The surface this nanobody covered on the S-adenosylmethionine decarboxylase proenzyme of Magnetovibrio blakemorei was made of two helical stretches and their neighboring loops. It mixed small alanines and branched isoleucines with polar side chains such as histidine and lysine. All structures and binding effects described here came from computer modelling, not from measurement.

Target sequence, possibly a single domain of the protein: MEDATTPQAEPQTLYPVIDNTKDYFIERDGVRYAGNHVLVEVWDAIHLDNPTIIEAALCQGARDAGATILHSHFHHFSPYSGVSGVVVLAESHISIHTWPEKAYAAIDIFMCGDCDPHDALPSIKKALQPKSMDVSAHKRGVIK

Starting nanobody: EVQLVESGGGLVQAGGSLRLSCVASGIVDSLDWMAWYRQPPGNERDWVATIYKDAIAYADSVKGRFTVSRDNAKNTLYLQMNSLEPEDTATYYCWDFDRDIWGQGTLVTVSS

Predicted structure:
Amino acid sequence: MEDATTPQAEPQTLYPVIDNTKDYFIERDGVRYAGNHVLVEVWDAIHLDNPTIIEAALCQGARDAGATILHSHFHHFSPYSGVSGVVVLAESHISIHTWPEKAYAAIDIFMCGDCDPHDALPSIKKALQPKSMDVSAHKRGVIK
Amino acid sequence: EVQLVESGGGLVQAGGSLRLSCVASGIVDSLDWMAWYRQPPGNERDWVATIYKDAIAYADSVKGRFTVSRDNAKNTLYLQMNSLEPEDTATYYCWDFDRDIWGQGTLVTVSS
């Protein structure tokens, strides 16, 4: 055998070859991380008591960022009151909670892969018409 | 290329009614997300009403008095304005969300 003077042609690995153990973390500028997470403060906005329009806004933002929508759910606590909702993405999620009585909404957008949460913001801003949007960005799952 | 043209504005006495139309011209495949805004003289443009598919929302100042509707066969958005007040005096604009385009506006003047 190619074997009399050498071990078997291919040594067995310690782990069976099973589906990919390779992570799909983002690598940019020497940093590896799971994804980008933006927190968005939306002030003086409209439509904050309308779950259908809110869902349309967040779903359009997700499509603009190139994300794949898997599911969404929006809860309207009562007519004229706030909405709490989530859009589940293959790339992670968008969530929102609104306070129509304060004209305020808290939005978070988490995306992995090649999607950038910032790309969702123009359509969300166009739909909700806030006077200000304060954005902070966070890398999640940072490893050396 | 899509254009929006508003019409139906004019002078009306308080308590009266007007119906505004917004016609979309050009090759239009959908008008799913449309809105009415108004700009009172010397003031900022204010949101009035939105229609998205079957969902409709109104500003508090017009609820119960204004009704938005759409005729997709005519590519036309309507705003029925009843019980008009002098504070409703403004130039009224329609807006298409998907194309981010505005009409030229139609003036509504409500006299006391």
């Amino acid at each position: 055998m190619e074997d009399a003077t050498t071990p078997q042609a291919e040594p067995q690995t310690l782990y069976p070859v099973i589906d990919n153990t390779k992570d799909y973390f983002i690598e940019r500028d020497g940093v590896r991380y799971a994804g980008n997470h933006v927190l968005v403060e939306v002030w003086d906005a409209i439509h904050l008591d309308n779950p259908t329009i809110i869902e349309a806004a967040l779903c359009q933002g997700a499509r603009d960022a190139g994300a794949t929508i898997l599911h969404s759910h929006f809860h309207h606590f009562s007519p004229y009151s706030g909405v709490s909702g989530v859009v589940v993405l293959a790339e992670s999620h968008i969530s929102i909670h609104t306070w129509p009585e304060k004209a305020y909404a808290a939005i978070d957008i988490f995306m992995c892969g090649d999607c950038d949460p910032h790309d969702a913001l123009p359509s969300i801003k166009k739909a909700l018409q806030p006077k200000s949007m304060d954005v902070s960005a966070h890398k999640r799952g940072v490893i050396k | 290329e899509v254009q929006l043209v508003e019409s139906g504005g004019g002078l009306v006495q308080a308590g009266g009614s007007l119906r505004l139309s917004c016609v979309a011209s050009g090759i239009v495949d959908s008008l799913d997300w449309m809105a009415w805004y108004r700009q009172p003289p010397g003031n900022e443009r204010d949101w009035v009403a939105t229609i998205y598919k079957d969902a409709i929302a109104y500003a508090d100042s017009v609820k119960g008095r204004f009704t938005v509707s759409r005729d997709n066969a005519k590519n036309t958005l309507y705003l029925q304005m009843n019980s008009l007040e002098p504070e409703d005096t403004a130039t009224y604009y329609c807006w298409d969300f998907d194309r981010d385009i505005w009409g030229q506006g139609t003036l509504v003047t409500v006299s006391s």

Numbering runs sequentially along each chain, without an antibody numbering scheme. In the starting model, the binder's Trp33 (CDR1) lay against target Ala56, Ala57 and Ala127, and its framework Trp47 against target Ile46 and His47. CDR2 faced target His47 and the helix bearing Thr52 and Ile53, while CDR3 met target Lys126 and Ala127. A script chose the edits, all in the binder, and each candidate was compared with the parent, meaning the best design up to that point.

Ala55Tyr+Trp95Ala was strongly disfavored by the calculation. The binder's Ala55 (CDR2) had rested on target Thr52, and its Trp95 (CDR3) on target Lys126. The candidate could not be placed reliably, so its contacts are unknown. Crowding by tyrosine or loss of the ring beside the lysine could each have been responsible.

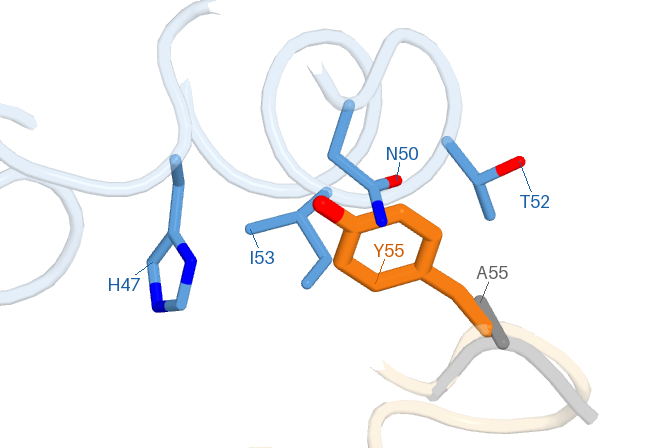
Ala55Tyr overlaid on the parent's pose near target His47, Asn50, Thr52 and Ile53, with the old side chain gray, the new one orange and target residues blue, as in all close-ups. Only one of the repeated predictions is pictured each time, with dashes for its possible hydrogen bonds; a bond that most other predictions lack is treated as absent in the text.

With Asp32Asn+Ile56Thr, the modelled interaction got weaker. Binder position 32 (CDR1) had no lasting target contact in either form. In CDR2, Ile56 had only grazed target Asn50, whereas Thr56 hydrogen-bonded to it through the backbone. That gain did not explain the decline.

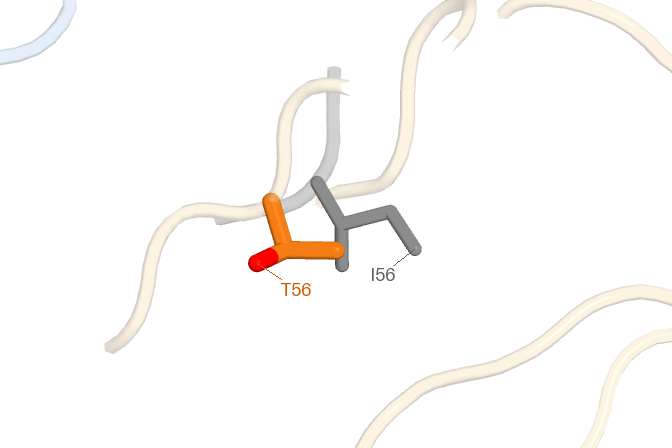
Ile56Thr, with no target residue near enough to be drawn.

Thr50Leu+Phe97Tyr was expected to be a much weaker binder. The binder's Thr50 (CDR2) had hydrogen-bonded to target His47 and nestled against it and Ile53. Its Phe97 (CDR3) had covered target Lys126 and Ala127, with a backbone hydrogen bond to the lysine. No dependable pose emerged. Leucine lacks threonine's hydroxyl, a plausible cost, though the tyrosine may have contributed.

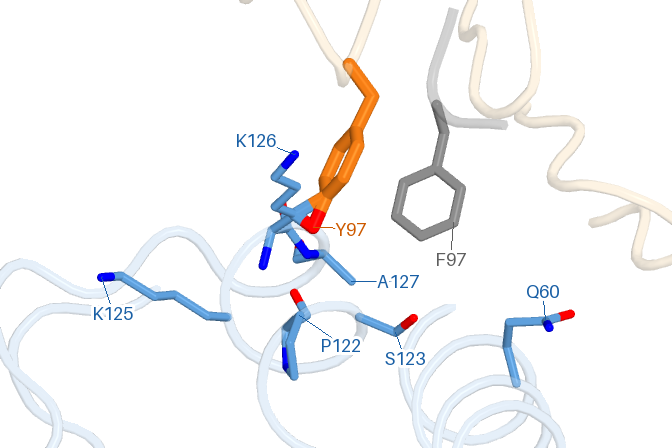
Phe97Tyr among target residues including Ser123, Lys126 and Ala127.

The calculation also heavily disfavored Tyr52Phe+Phe97Asp. The binder's Tyr52 (CDR2), which had leaned on target Thr52 and Ala56, lost only its hydroxyl, while position 97 traded a ring for a short, charged group. The pose was uncertain, but aspartate seemed poorly suited to covering an alanine and the hydrocarbon stem of a lysine.

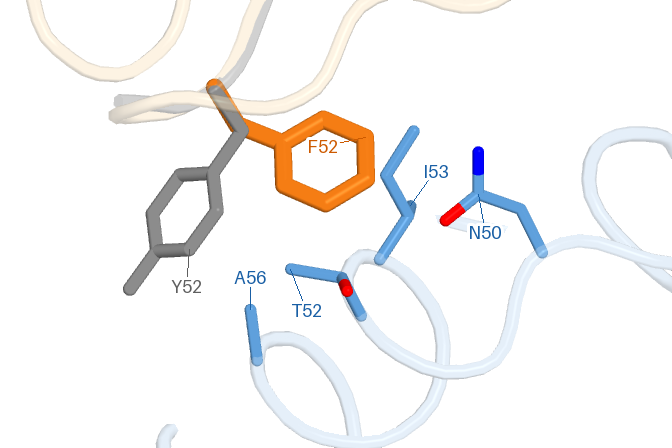
Tyr52Phe overlaid on the parent's pose beside target Asn50, Thr52, Ile53 and Ala56.

Trp33Val+Tyr52Arg made the modelled interaction much weaker. Both of the binder's original rings had touched target Ala56, and the model could not settle on a placement without them. Valine probably could not span the alanine patch as tryptophan had, and arginine brought charge to a largely nonpolar spot.

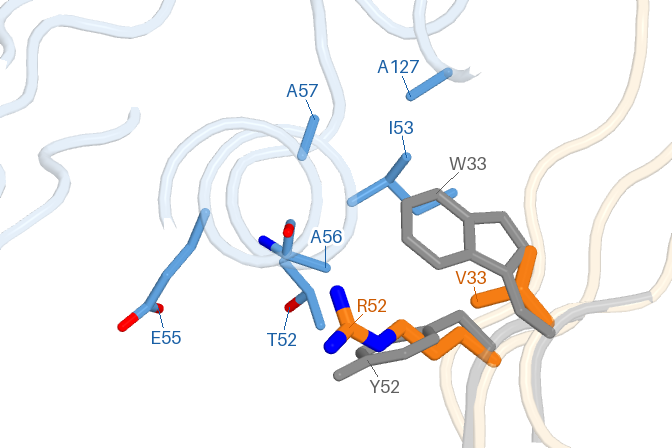
Trp33Val and Tyr52Arg overlaid on the parent's pose near target Thr52, Ile53, Ala56, Ala57 and Ala127.

Phe97Tyr+Asp98Gly was disfavored by the calculation. The binder's Tyr97 kept the phenylalanine's contacts and added a hydrogen bond to the backbone of target Ser123. Next door in CDR3, Asp98 had made no stable contact, and Gly98 just brushed target Lys126. The contacts gave no reason for the loss, although glycine may have loosened the loop.

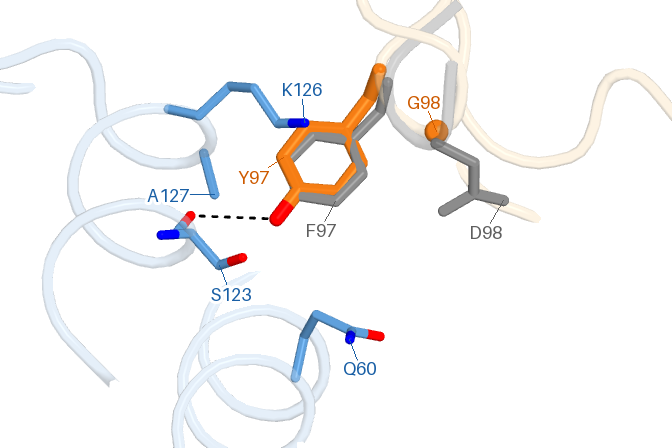
Phe97Tyr and Asp98Gly with target Gln60, Ser123, Lys126 and Ala127.

Tyr52Leu+Ile56Thr was expected to be a stronger binder, and it became the parent. Where the binder's Tyr52 had touched target Thr52 and Ala56, Leu52 touched target Thr52 and Ile53, perhaps because its branched tip fitted the isoleucine well. Binder Thr56 only skimmed target Asn50, as Ile56 had. The changed contacts pointed toward leucine, but it was not tested alone.

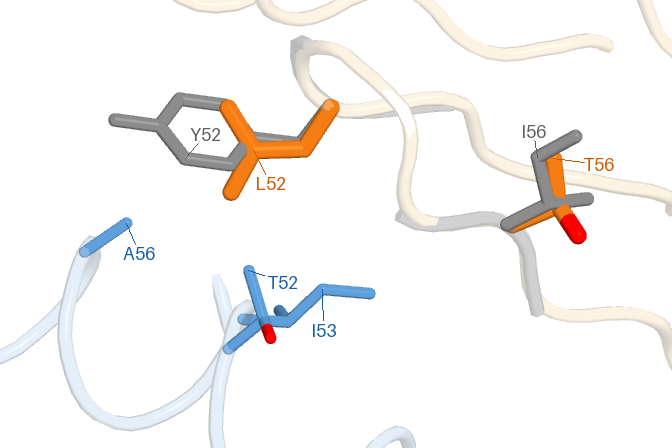
Tyr52Leu and Ile56Thr beside target Thr52, Ile53 and Ala56.

For Leu52Ile+Trp95Gln, the modelled interaction became far weaker. The binder's Ile52 kept target Ile53 but exchanged target Thr52 for Ala56, and its Gln95 lost the tryptophan's hold on target Lys126. Elsewhere, binder Phe97 left target Ala127, binder Trp33 reached target Gln60, and binder Lys53 approached the like-charged target Arg63. Together these suggested that the whole nanobody had shifted.

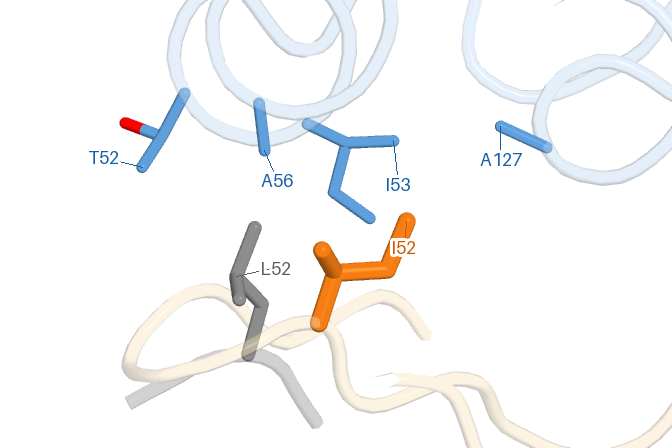
Leu52Ile with target Thr52, Ile53, Ala56 and Ala127.

Asp32Asn+Ala57Asp was favored by the calculation, and both edits were carried forward. The binder's Ala57 (CDR2) had made only glancing contact with target His47, Asn50 and Ile53, whereas Asp57 lay against His47 and hydrogen-bonded to it. A carboxylate is a good acceptor for a histidine NH, making this the likelier source of the gain, since binder position 32 still had no steady contact. In this new parent, binder Thr56 also made its backbone hydrogen bond to target Asn50, binder Trp33 extended to target Ile53, and Leu52 rested on that isoleucine alone.

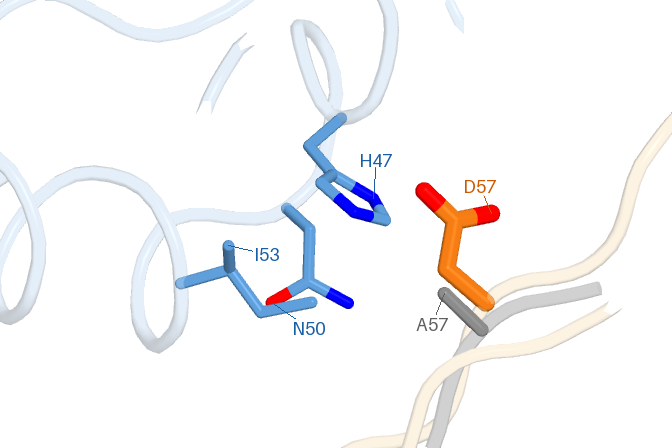
Ala57Asp facing target His47, Asn50 and Ile53.

Thr56Ser+Asp57Gly was expected to bind much more weakly. The binder's Gly57 lost the hydrogen bond and packing with target His47, and its Ser56 lost the backbone bond to target Asn50. Both merely grazed that asparagine. Removing the carboxylate, and perhaps making CDR2 more flexible, could account for this.

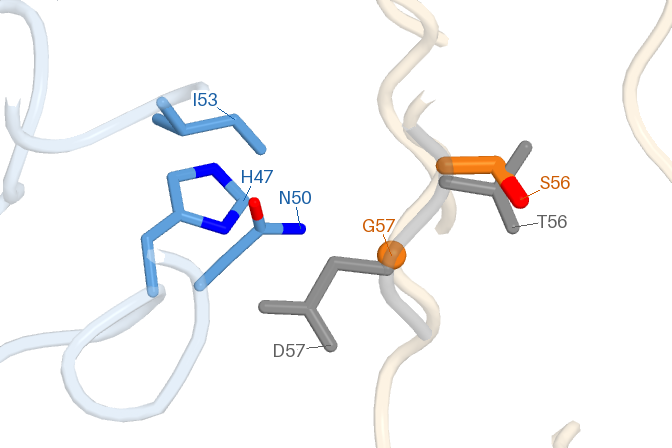
Thr56Ser and Asp57Gly near target His47, Asn50 and Ile53.

Trp33Phe+Asp57Tyr was strongly disfavored in the calculation. It shrank the binder ring that covered target Ile53 and the alanines, and put a bulky ring in place of the aspartate bonded to target His47. With no trustworthy pose, the two effects could not be separated.

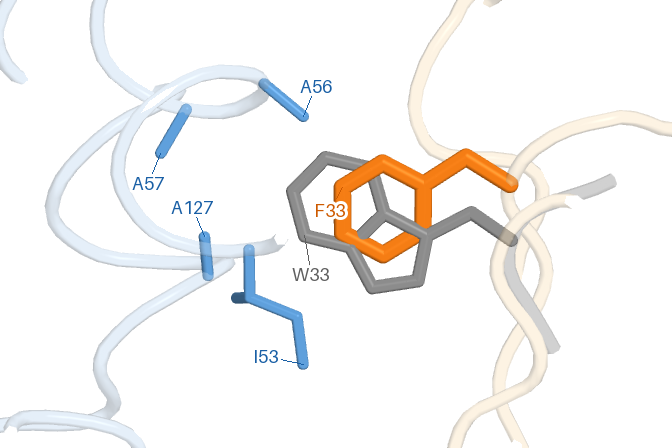
Trp33Phe with target Ile53, Ala56, Ala57 and Ala127.

The modelled interaction weakened sharply with Thr50Asn+Ala55Leu, which also lacked a credible pose. Asparagine can hydrogen-bond, but it lacks the methyl group that may have helped the binder's Thr50 sit against target His47 and Ile53. Leucine at binder position 55 may have been too large beside target Thr52.

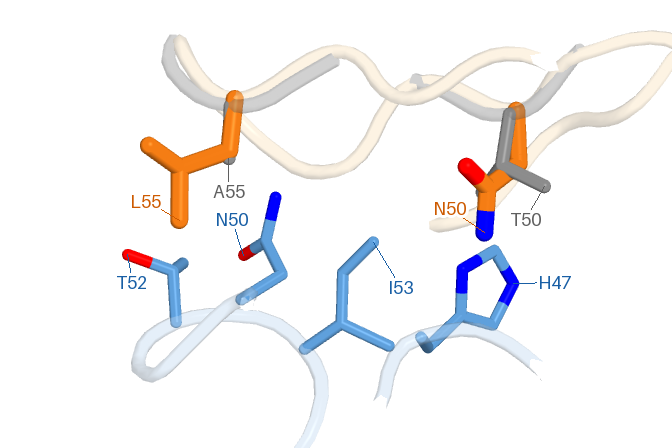
Thr50Asn and Ala55Leu overlaid on the parent's pose near target His47, Asn50, Thr52 and Ile53.

Leu52Asn+Phe97Tyr gave a candidate expected to be a far weaker binder. The binder's Asn52 gave up leucine's packing on target Ile53 and scarcely reached target Ala56, consistent with a polar amide suiting that spot poorly. Binder Asp57 also came near target Asp49, a possible repulsion. Binder Tyr97 again kept the old contacts and bonded to the backbone of target Ser123, without rescuing the candidate.

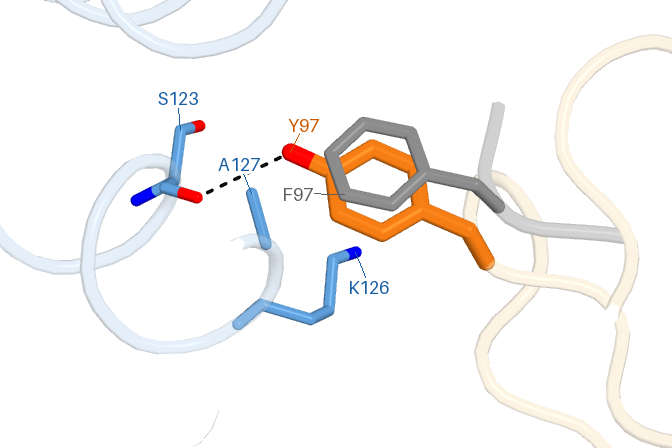
Phe97Tyr beside target Ser123, Lys126 and Ala127.

The calculation disfavored Trp33Arg+Phe97Gln by a wide margin. Both of the binder's rings had lain on target Ala127, and their flexible, polar replacements yielded no reliable placement. Loss of nonpolar cover across the two helices was a reasonable explanation.

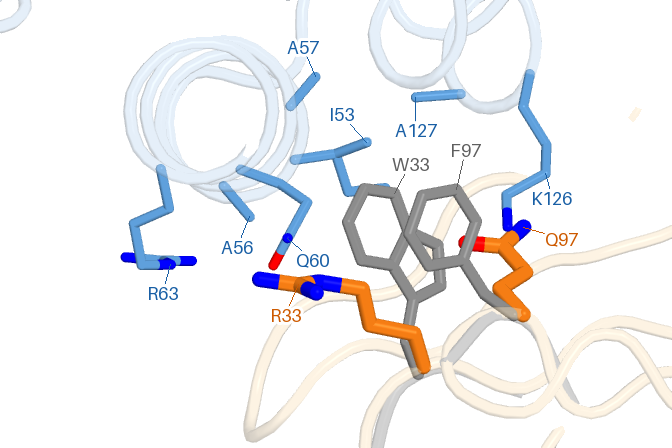
Trp33Arg and Phe97Gln overlaid on the parent's pose near target Ala56, Ala57, Arg63, Lys126 and Ala127.

Thr56Ile+Asp57Ala, which restored two starting residues, left the modelled interaction much weaker. The binder's hydrogen bonds to target Asn50 and His47 gave way to faint contacts. Because binder Asn32 and Leu52 were still present, this showed that positions 56 and 57 mattered as a pair, without dividing the credit between them.

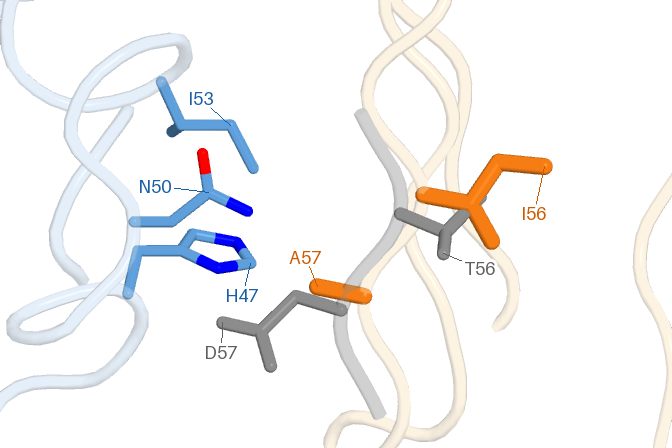
Thr56Ile and Asp57Ala near target His47, Asn50 and Ile53.

Thr50Leu+Asp57Asn was expected to be a considerably weaker binder. The binder's Leu50 still leaned on target Ile53 but lost His47, and its Asn57 only brushed target His47, Asp49, Asn50 and Ile53. Neither hydrogen-bonded to the histidine, and binder Thr56 lost its backbone bond to target Asn50. In this setting, a neutral amide did not reproduce the aspartate's contacts.

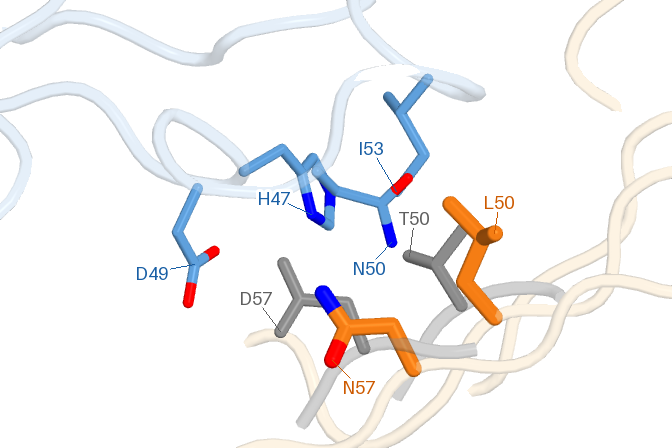
Thr50Leu and Asp57Asn with target His47, Asp49, Asn50 and Ile53.

With Trp33Phe+Phe97Leu, the modelled interaction got far weaker. The binder's Phe33 touched target Ala56 and Gln60, losing Ile53, Ala57 and Ala127. Its Leu97 kept target Ala127 but lost both the packing and the backbone bond with Lys126. Binder Leu52 picked up target Ala56 and binder Ala55 picked up target Ile53, while binder Lys53 neared the like-charged target Arg63. Staying hydrophobic was apparently not enough, and ring size and shape seemed to matter too.

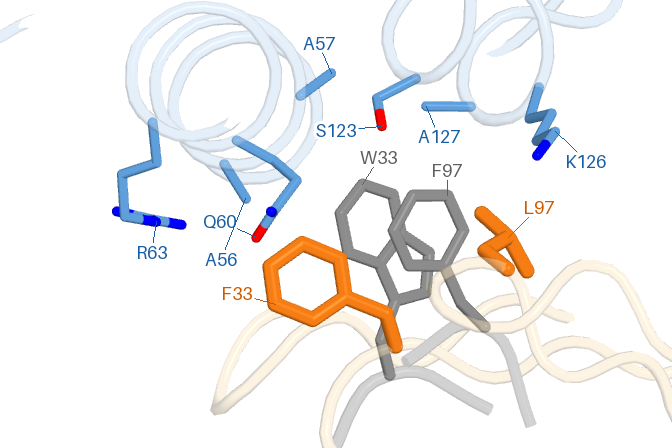
Trp33Phe and Phe97Leu among target residues including Ala56, Ala57, Gln60, Lys126 and Ala127.

Ala55Pro+Asp100Asn was heavily disfavored by the calculation. The binder's Ala55 had sat on target Thr52, while its Asp100 (CDR3) was by then only just touching target Lys126. The pose could not be established. Proline may have distorted CDR2, and asparagine removed a negative charge near the lysine.

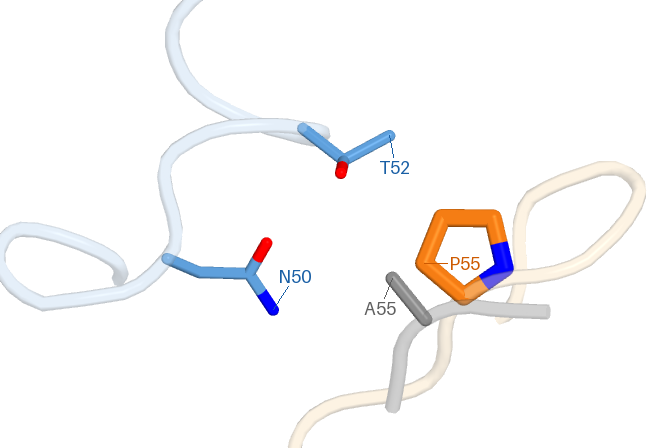
Ala55Pro near target Asn50 and Thr52.

The best design overall carried Asp32Asn+Tyr52Leu+Ile56Thr+Ala57Asp. It was expected to be a much stronger binder than the start, and its interface was modelled with confidence.

Final nanobody: EVQLVESGGGLVQAGGSLRLSCVASGIVDSLNWMAWYRQPPGNERDWVATILKDATDYADSVKGRFTVSRDNAKNTLYLQMNSLEPEDTATYYCWDFDRDIWGQGTLVTVSS

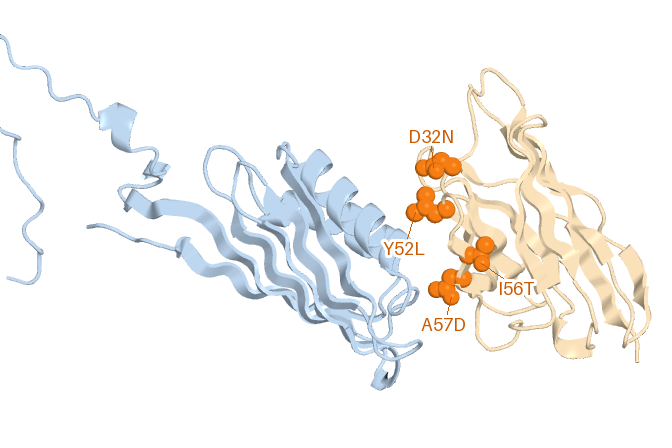
The whole final complex, with the target pale blue, the binder pale orange and side chains that differ from the start as orange spheres.

Because edits always came in pairs, the preferences at single positions remain inferences. Around target His47, the predictions favored short hydrogen-bonding side chains, Thr50 and Asp57 on the binder, alongside its Trp47, which was never varied. They favored aliphatic Leu52 against target Ile53, a small Ala55 beside target Thr52, and Thr56 with its backbone bonded to target Asn50. Large rings carried the rest, with binder Trp33 spanning target Ile53, Ala56, Ala57 and Ala127, and binder Trp95 and Phe97 lying on target Lys126. Binder Asn32 came along without a clear role.

The predictions argued against shrinking those rings or making them polar, putting bulk or proline at binder position 55, giving up the hydrogen bonds to target His47, and bringing like charges toward target Asp49 or Arg63. They also cautioned against choosing an edit for an added hydrogen bond alone, since binder Tyr97 could gain one to target Ser123 yet appeared only in disfavored candidates.